Student: The site mixes exposed strand backbone and hydrophobic patches with acidic and basic side chains lying close together. How does a binder suit all of these at once? The target is metallo-beta-lactamase domain-containing protein 1 from Strongyloidea, possibly just one domain of it.

Target sequence: MEEPVVDQLIVGHSRKVGEHFSANGSVTLIRTSAVNILVDCGDPWSRDEILRKLSSLGMRSDDVHVLVITHGHLDHCGNLSLFPRSTIYMATDVAYEGNYSTLSEDKPVQLTPEVELRFCTGHTDHDLIVVANGTQHGCVVVAGDIFEYANDDEDWKEVSHYPDMQSKSRAEILRYADWIVPGHGPMFKNERGDT

Starting minibinder, 82 residues: LDGVETNYDDEAVARRLLAKAKAFLANVFGDVDEDNLPFEILGLRILFVDDNGDGTSDFDVAVMYFDKDAEQFIFRTFRIRV

Tutor: We can compare a ranked series of variants, each against the parent, meaning the best design so far. All structures and binding effects here are computed, and only experiments could confirm them.

Student: The first round is F73L, in the binder's third strand. What happens?

Tutor: It is predicted to impair binding. Binder Phe73 makes a backbone hydrogen bond to target Ser101, while the leucine variant cannot be placed reliably on the target. Leucine has the same backbone groups, so that bond does not explain the result.

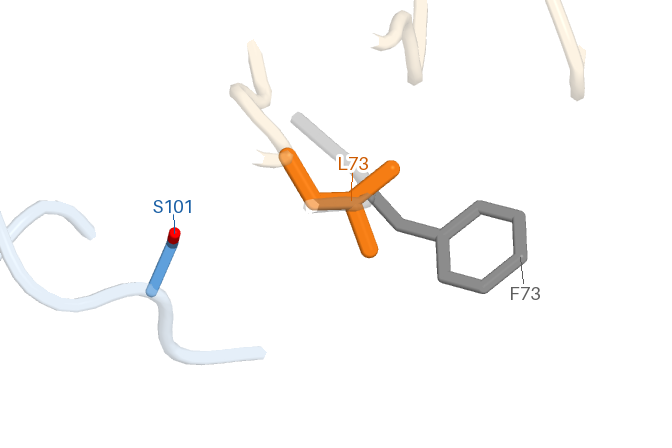
F73L is shown beside target Ser101, with the old side chain gray, the new one orange and target residues blue. In every panel, a dashed line is a polar contact in that particular model; the text follows the consensus of the predictions, so the two can differ.

Student: What about R45L/F48L, in the first strand?

Tutor: The pair scores below the parent. Binder Arg45 hydrogen-bonds to target Tyr96 and forms a salt bridge with Glu97, while binder Phe48 rests against target Arg85. Leucine offers neither charge nor an aromatic face, so either edit could account for the variant's uncertain placement.

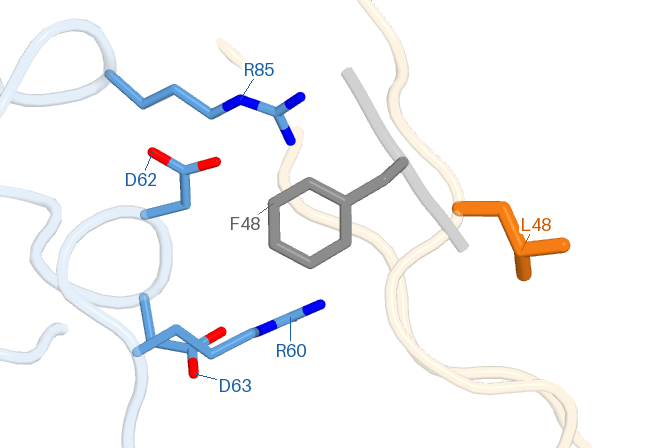
F48L is overlaid on the parent's pose near target Arg60, Asp62, Asp63 and Arg85.

Student: And F48P/T77R?

Tutor: It is expected to be a weaker binder, with no dependable bound arrangement. Binder Thr77, in the third strand, hydrogen-bonds to the target backbone at His65 and Arg85 and touches Tyr96. Arginine may be too long there, and proline may distort the first strand, but their effects cannot be separated.

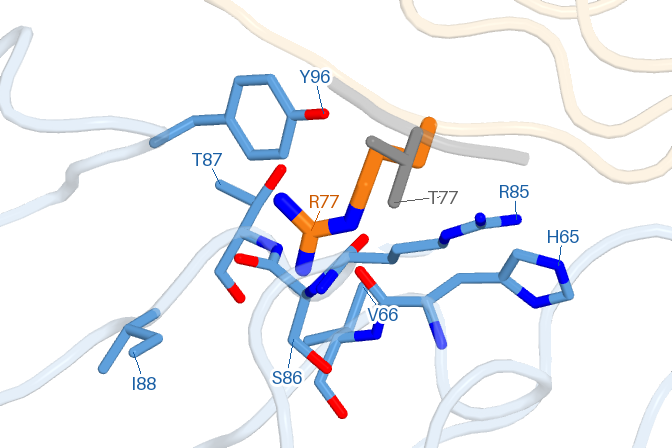
T77R is overlaid on the parent's pose among target His65, Arg85, Thr87 and Tyr96.

Student: How does R45I/D60N fare?

Tutor: It comes out behind in the prediction. Binder Asp60, in the second strand, hydrogen-bonds to target His65 but lies near the like-charged Asp63. Asparagine could ease that repulsion, whereas isoleucine gives up the salt bridge to target Glu97. The variant's position is unresolved, so the balance is unclear.

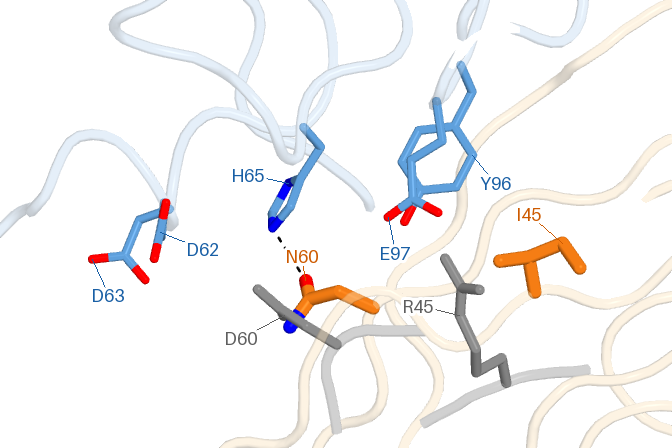
R45I/D60N is shown with target Asp62, Asp63, His65, Tyr96 and Glu97.

Student: What does Q72V do, early in the third strand?

Tutor: It scores below the parent. Binder Gln72 hydrogen-bonds to the backbone of target Thr102, which a valine side chain cannot do. With no trustworthy model of this complex, though, we cannot tell whether that bond or valine's branched shape matters.

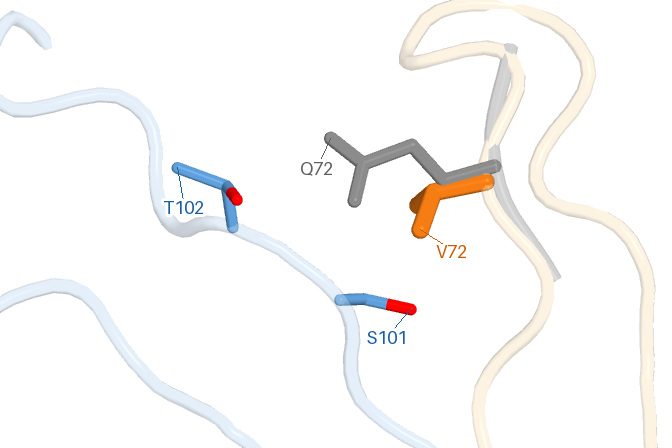
Q72V is superposed on the parent's pose beside target Ser101 and Thr102.

Student: Further along that strand, what about F75E/R79Q?

Tutor: Together they are predicted to impair binding, and the docking becomes uncertain. Binder Phe75 lies against target Tyr96 and Asn99, with a backbone hydrogen bond to Thr87. Binder Arg79 pairs its backbone with target Ala34 and forms a salt bridge to Asp63, though near Arg60. Losing the ring or the positive charge could each be costly.

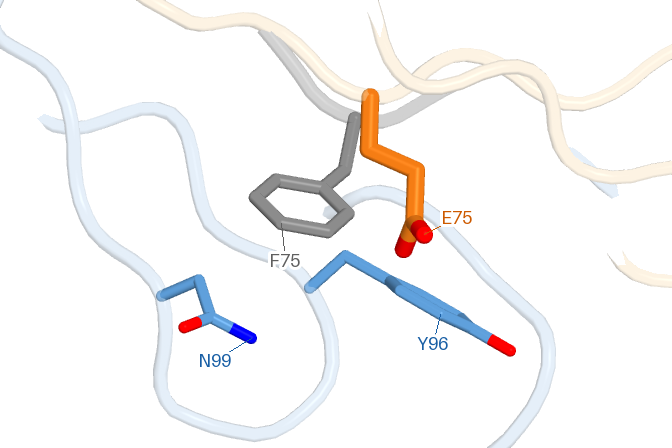
F75E is superposed on the parent's pose beside target Tyr96 and Asn99.

Student: And F48V alone?

Tutor: The prediction puts it behind, so the starting design remains the parent. No convincing complex emerges. Valine may cover target Arg85 less well than the ring does, as may the earlier leucine and proline, or the ring may support the binder's own fold.

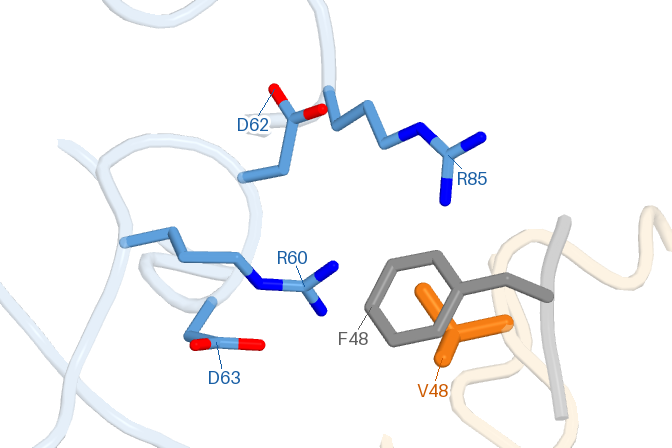
F48V is shown near target Arg60, Asp62, Asp63 and Arg85.

Student: What about its neighbor, L47S?

Tutor: It is predicted to improve binding and becomes the parent. Binder Leu47 presses against target Arg85, which serine only grazes. Elsewhere, binder Phe78 gains contact with target Val35, and binder Arg79 with target His65. Binder Phe24, Phe48 and Asp50 lose their respective contacts with target Val35, Arg85 and Arg60. Perhaps a small polar residue lets the binder settle differently beside this charged patch.

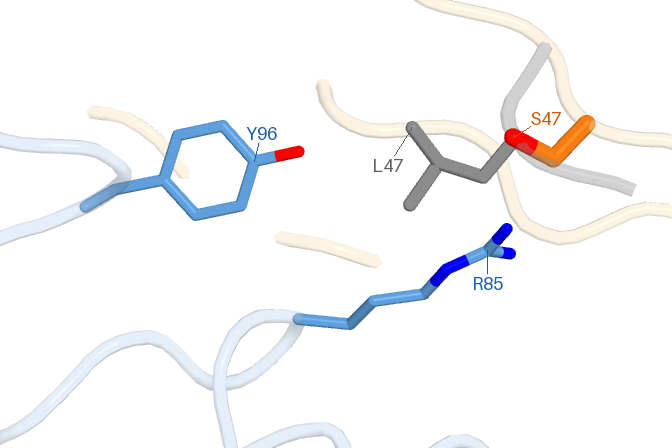
L47S is shown with target Arg85 and Tyr96.

Student: How does F24Y/R79M compare with that parent?

Tutor: It is expected to be a far weaker binder, and its placement is unreliable. Binder Phe24, in the first helix, sits against target Ala34, where an added hydroxyl may be hard to accommodate. Binder Arg79 contacts target Ala34 and His65, and methionine cannot keep its salt bridge to Asp63. Both variants lacking this arginine fall behind, but neither isolates it.

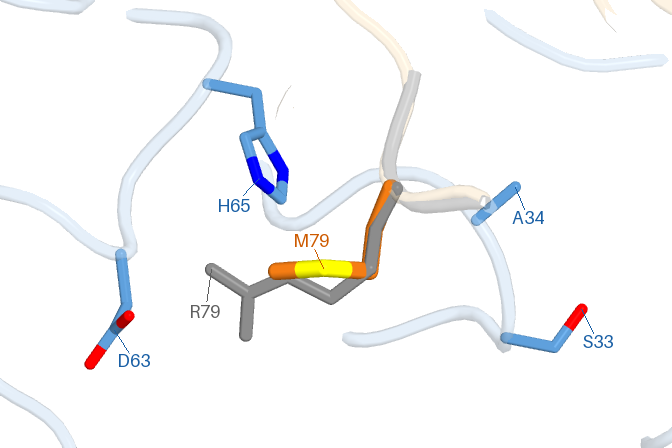
R79M is overlaid on the parent's pose near target Ser33, Ala34, Asp63 and His65.

Student: What happens with S47R/F73L?

Tutor: This pair comes out ahead in the prediction, and both edits are carried forward. Unlike serine, binder Arg47 reaches the backbone of target Asp62 for a hydrogen bond, despite nearby target Arg60 and Arg85. Binder Leu73 keeps the backbone bond to target Ser101, while binder Arg76 loses its packing against target Leu111. The new bond is a plausible benefit, since F73L alone scores below the start, but leucine may behave differently in this background.

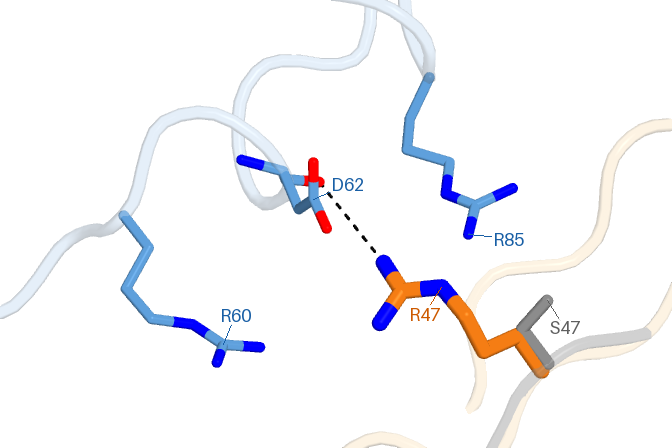
S47R is shown with target Arg60, Asp62 and Arg85.

Student: And F78M, in the third strand?

Tutor: It scores above the parent and is kept. Binder Phe78 leans on target Val35, whereas methionine only brushes Ala34, Val35 and His65. On the binder's helix, Phe24 now meets target Val35 and Thr112, and binder Val28 also meets Thr112, although binder Arg79 loses packing against target Ala34. Flexible methionine may leave room for the helix to approach.

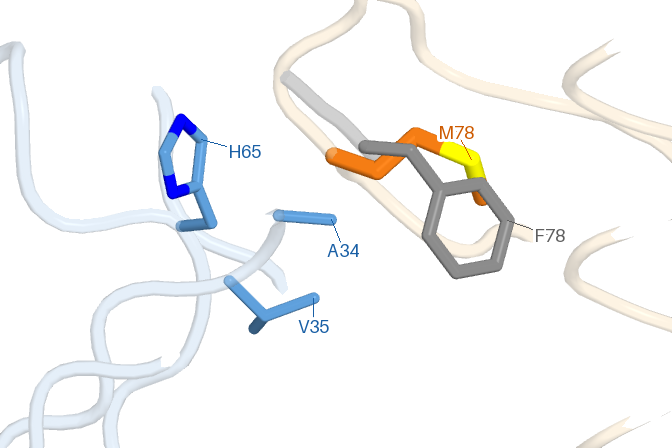
F78M is shown beside target Ala34, Val35 and His65.

Student: What does Q72S do in this round?

Tutor: It comes out about level in the prediction, so the parent stays. Serine loses the hydrogen bond to the backbone of target Thr102 and finds no lasting partner. That bond seems dispensable here, which cautions against blaming the valine result on its loss alone.

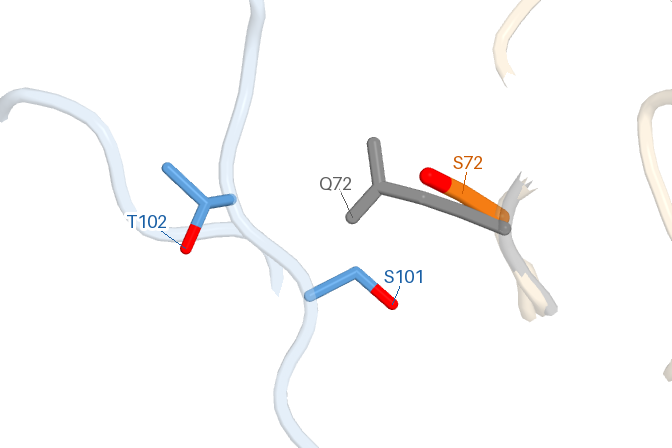
Q72S is shown beside target Ser101 and Thr102.

Student: How about D50R/R76L, in the first and third strands?

Tutor: This variant is expected to be a stronger binder and becomes the parent. Binder Asp50 has no stable target partner by now, and Arg50 only skims target Asp63. At binder position 76, arginine's hydrogen bonds to the backbone of target Gln110 and Leu111 give way to leucine packing against Leu111. Better charge matching or hydrophobic fit could be responsible.

Other contacts shift too. Binder Val28, Arg45 and Arg47 gain packing against target Pro113, Tyr96 and Arg85, respectively, and binder Asp60 no longer sits close to target Asp63. Binder Gln72 and Phe75 lose their respective hydrogen bonds to target Thr102 and Thr87.

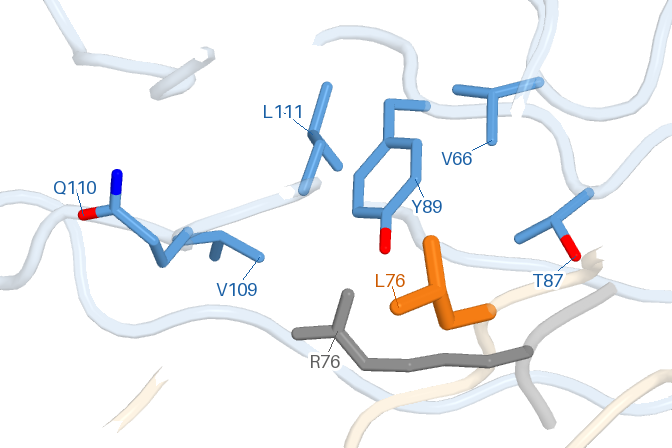
R76L is shown among target Val66, Thr87, Tyr89, Val109, Gln110 and Leu111.

Student: What about Q72F/L76V?

Tutor: It scores below the parent. Binder Gln72 now touches target Leu103 and hydrogen-bonds to the backbone of Ser104. Phenylalanine contacts both, plus target Lys107, but lacks that bond. Meanwhile, the shorter binder Val76 hardly reaches target Thr87 or Leu111. Either loss might outweigh the ring's added contact.

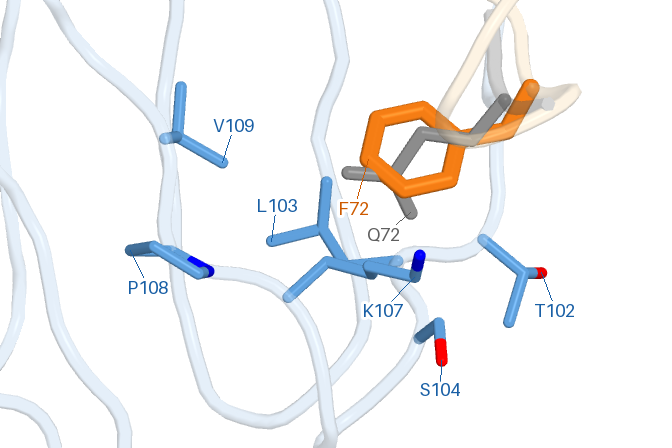
Q72F is shown with target residues including Leu103, Ser104 and Lys107.

Student: And R47E/F75V?

Tutor: It comes out far behind in the prediction. Binder Glu47 forms a salt bridge with target Arg85 but gives up arginine's packing there and its bond to the Asp62 backbone. Binder Phe75 spreads across target Val94, Tyr96, Asn99, Tyr100 and Ser101. Valine retains only the Tyr96 contact and the backbone bond to target Tyr89. Binder Arg79 also loses contact with target His65. The missing ring is a plausible cause, though the edits are not separated.

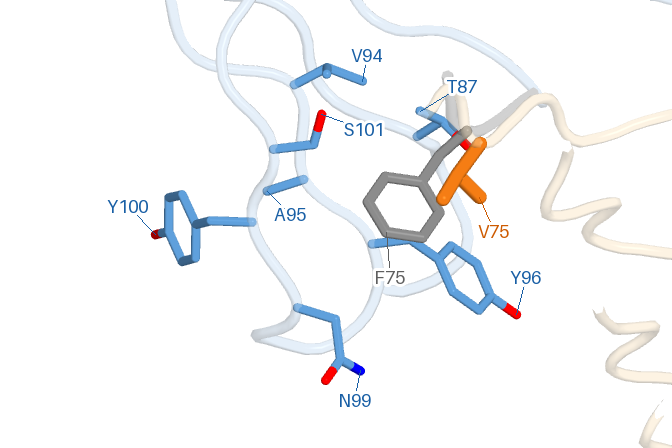
F75V is shown among target Val94, Tyr96, Asn99, Tyr100 and Ser101.

Student: Which design is best overall?

Tutor: The one carrying L47R/D50R/F73L/R76L/F78M relative to the start. It is expected to be a far stronger binder than the starting design, and its interface is modelled with confidence.

Its sequence: LDGVETNYDDEAVARRLLAKAKAFLANVFGDVDEDNLPFEILGLRIRFVRDNGDGTSDFDVAVMYFDKDAEQLIFLTMRIRV

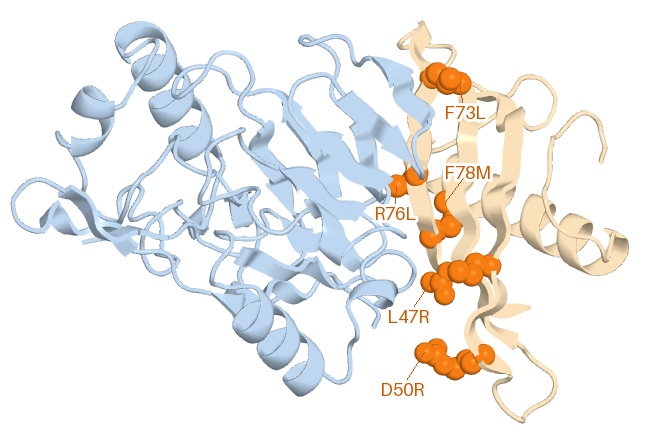
The whole final complex is shown with the target pale blue, the binder pale orange and side chains that differ from the start as orange spheres.

Student: So what does this target want from a binder?

Tutor: The predictions favor a third strand held by backbone hydrogen bonds, from binder Leu73, Phe75, Thr77 and Arg79 to target Ser101, Tyr89, Thr87 and Ala34, respectively. Along it, they favor an aromatic ring at 75 for the patch around target Tyr96, leucine at 76 to reach target Leu111, a small polar residue at 77, and arginine at 79 for target Asp63. Methionine is preferred to phenylalanine at 78, with the binder's hydrophobic Phe24 and Val28 lying against target Thr112 and Pro113.

On the binder's first strand, they favor Arg45 opposite target Glu97, a long hydrogen-bond donor at 47 for the target Asp62 backbone, and keeping Phe48. Binder position 72 accepts polar glutamine or serine, at least before D50R/R76L.

They disfavor valine at binder positions 48 and 72. They also weigh against removing the ring at 75, shortening Leu76, or neutralizing Arg45 or Arg79, though those lessons come from paired edits and are less certain.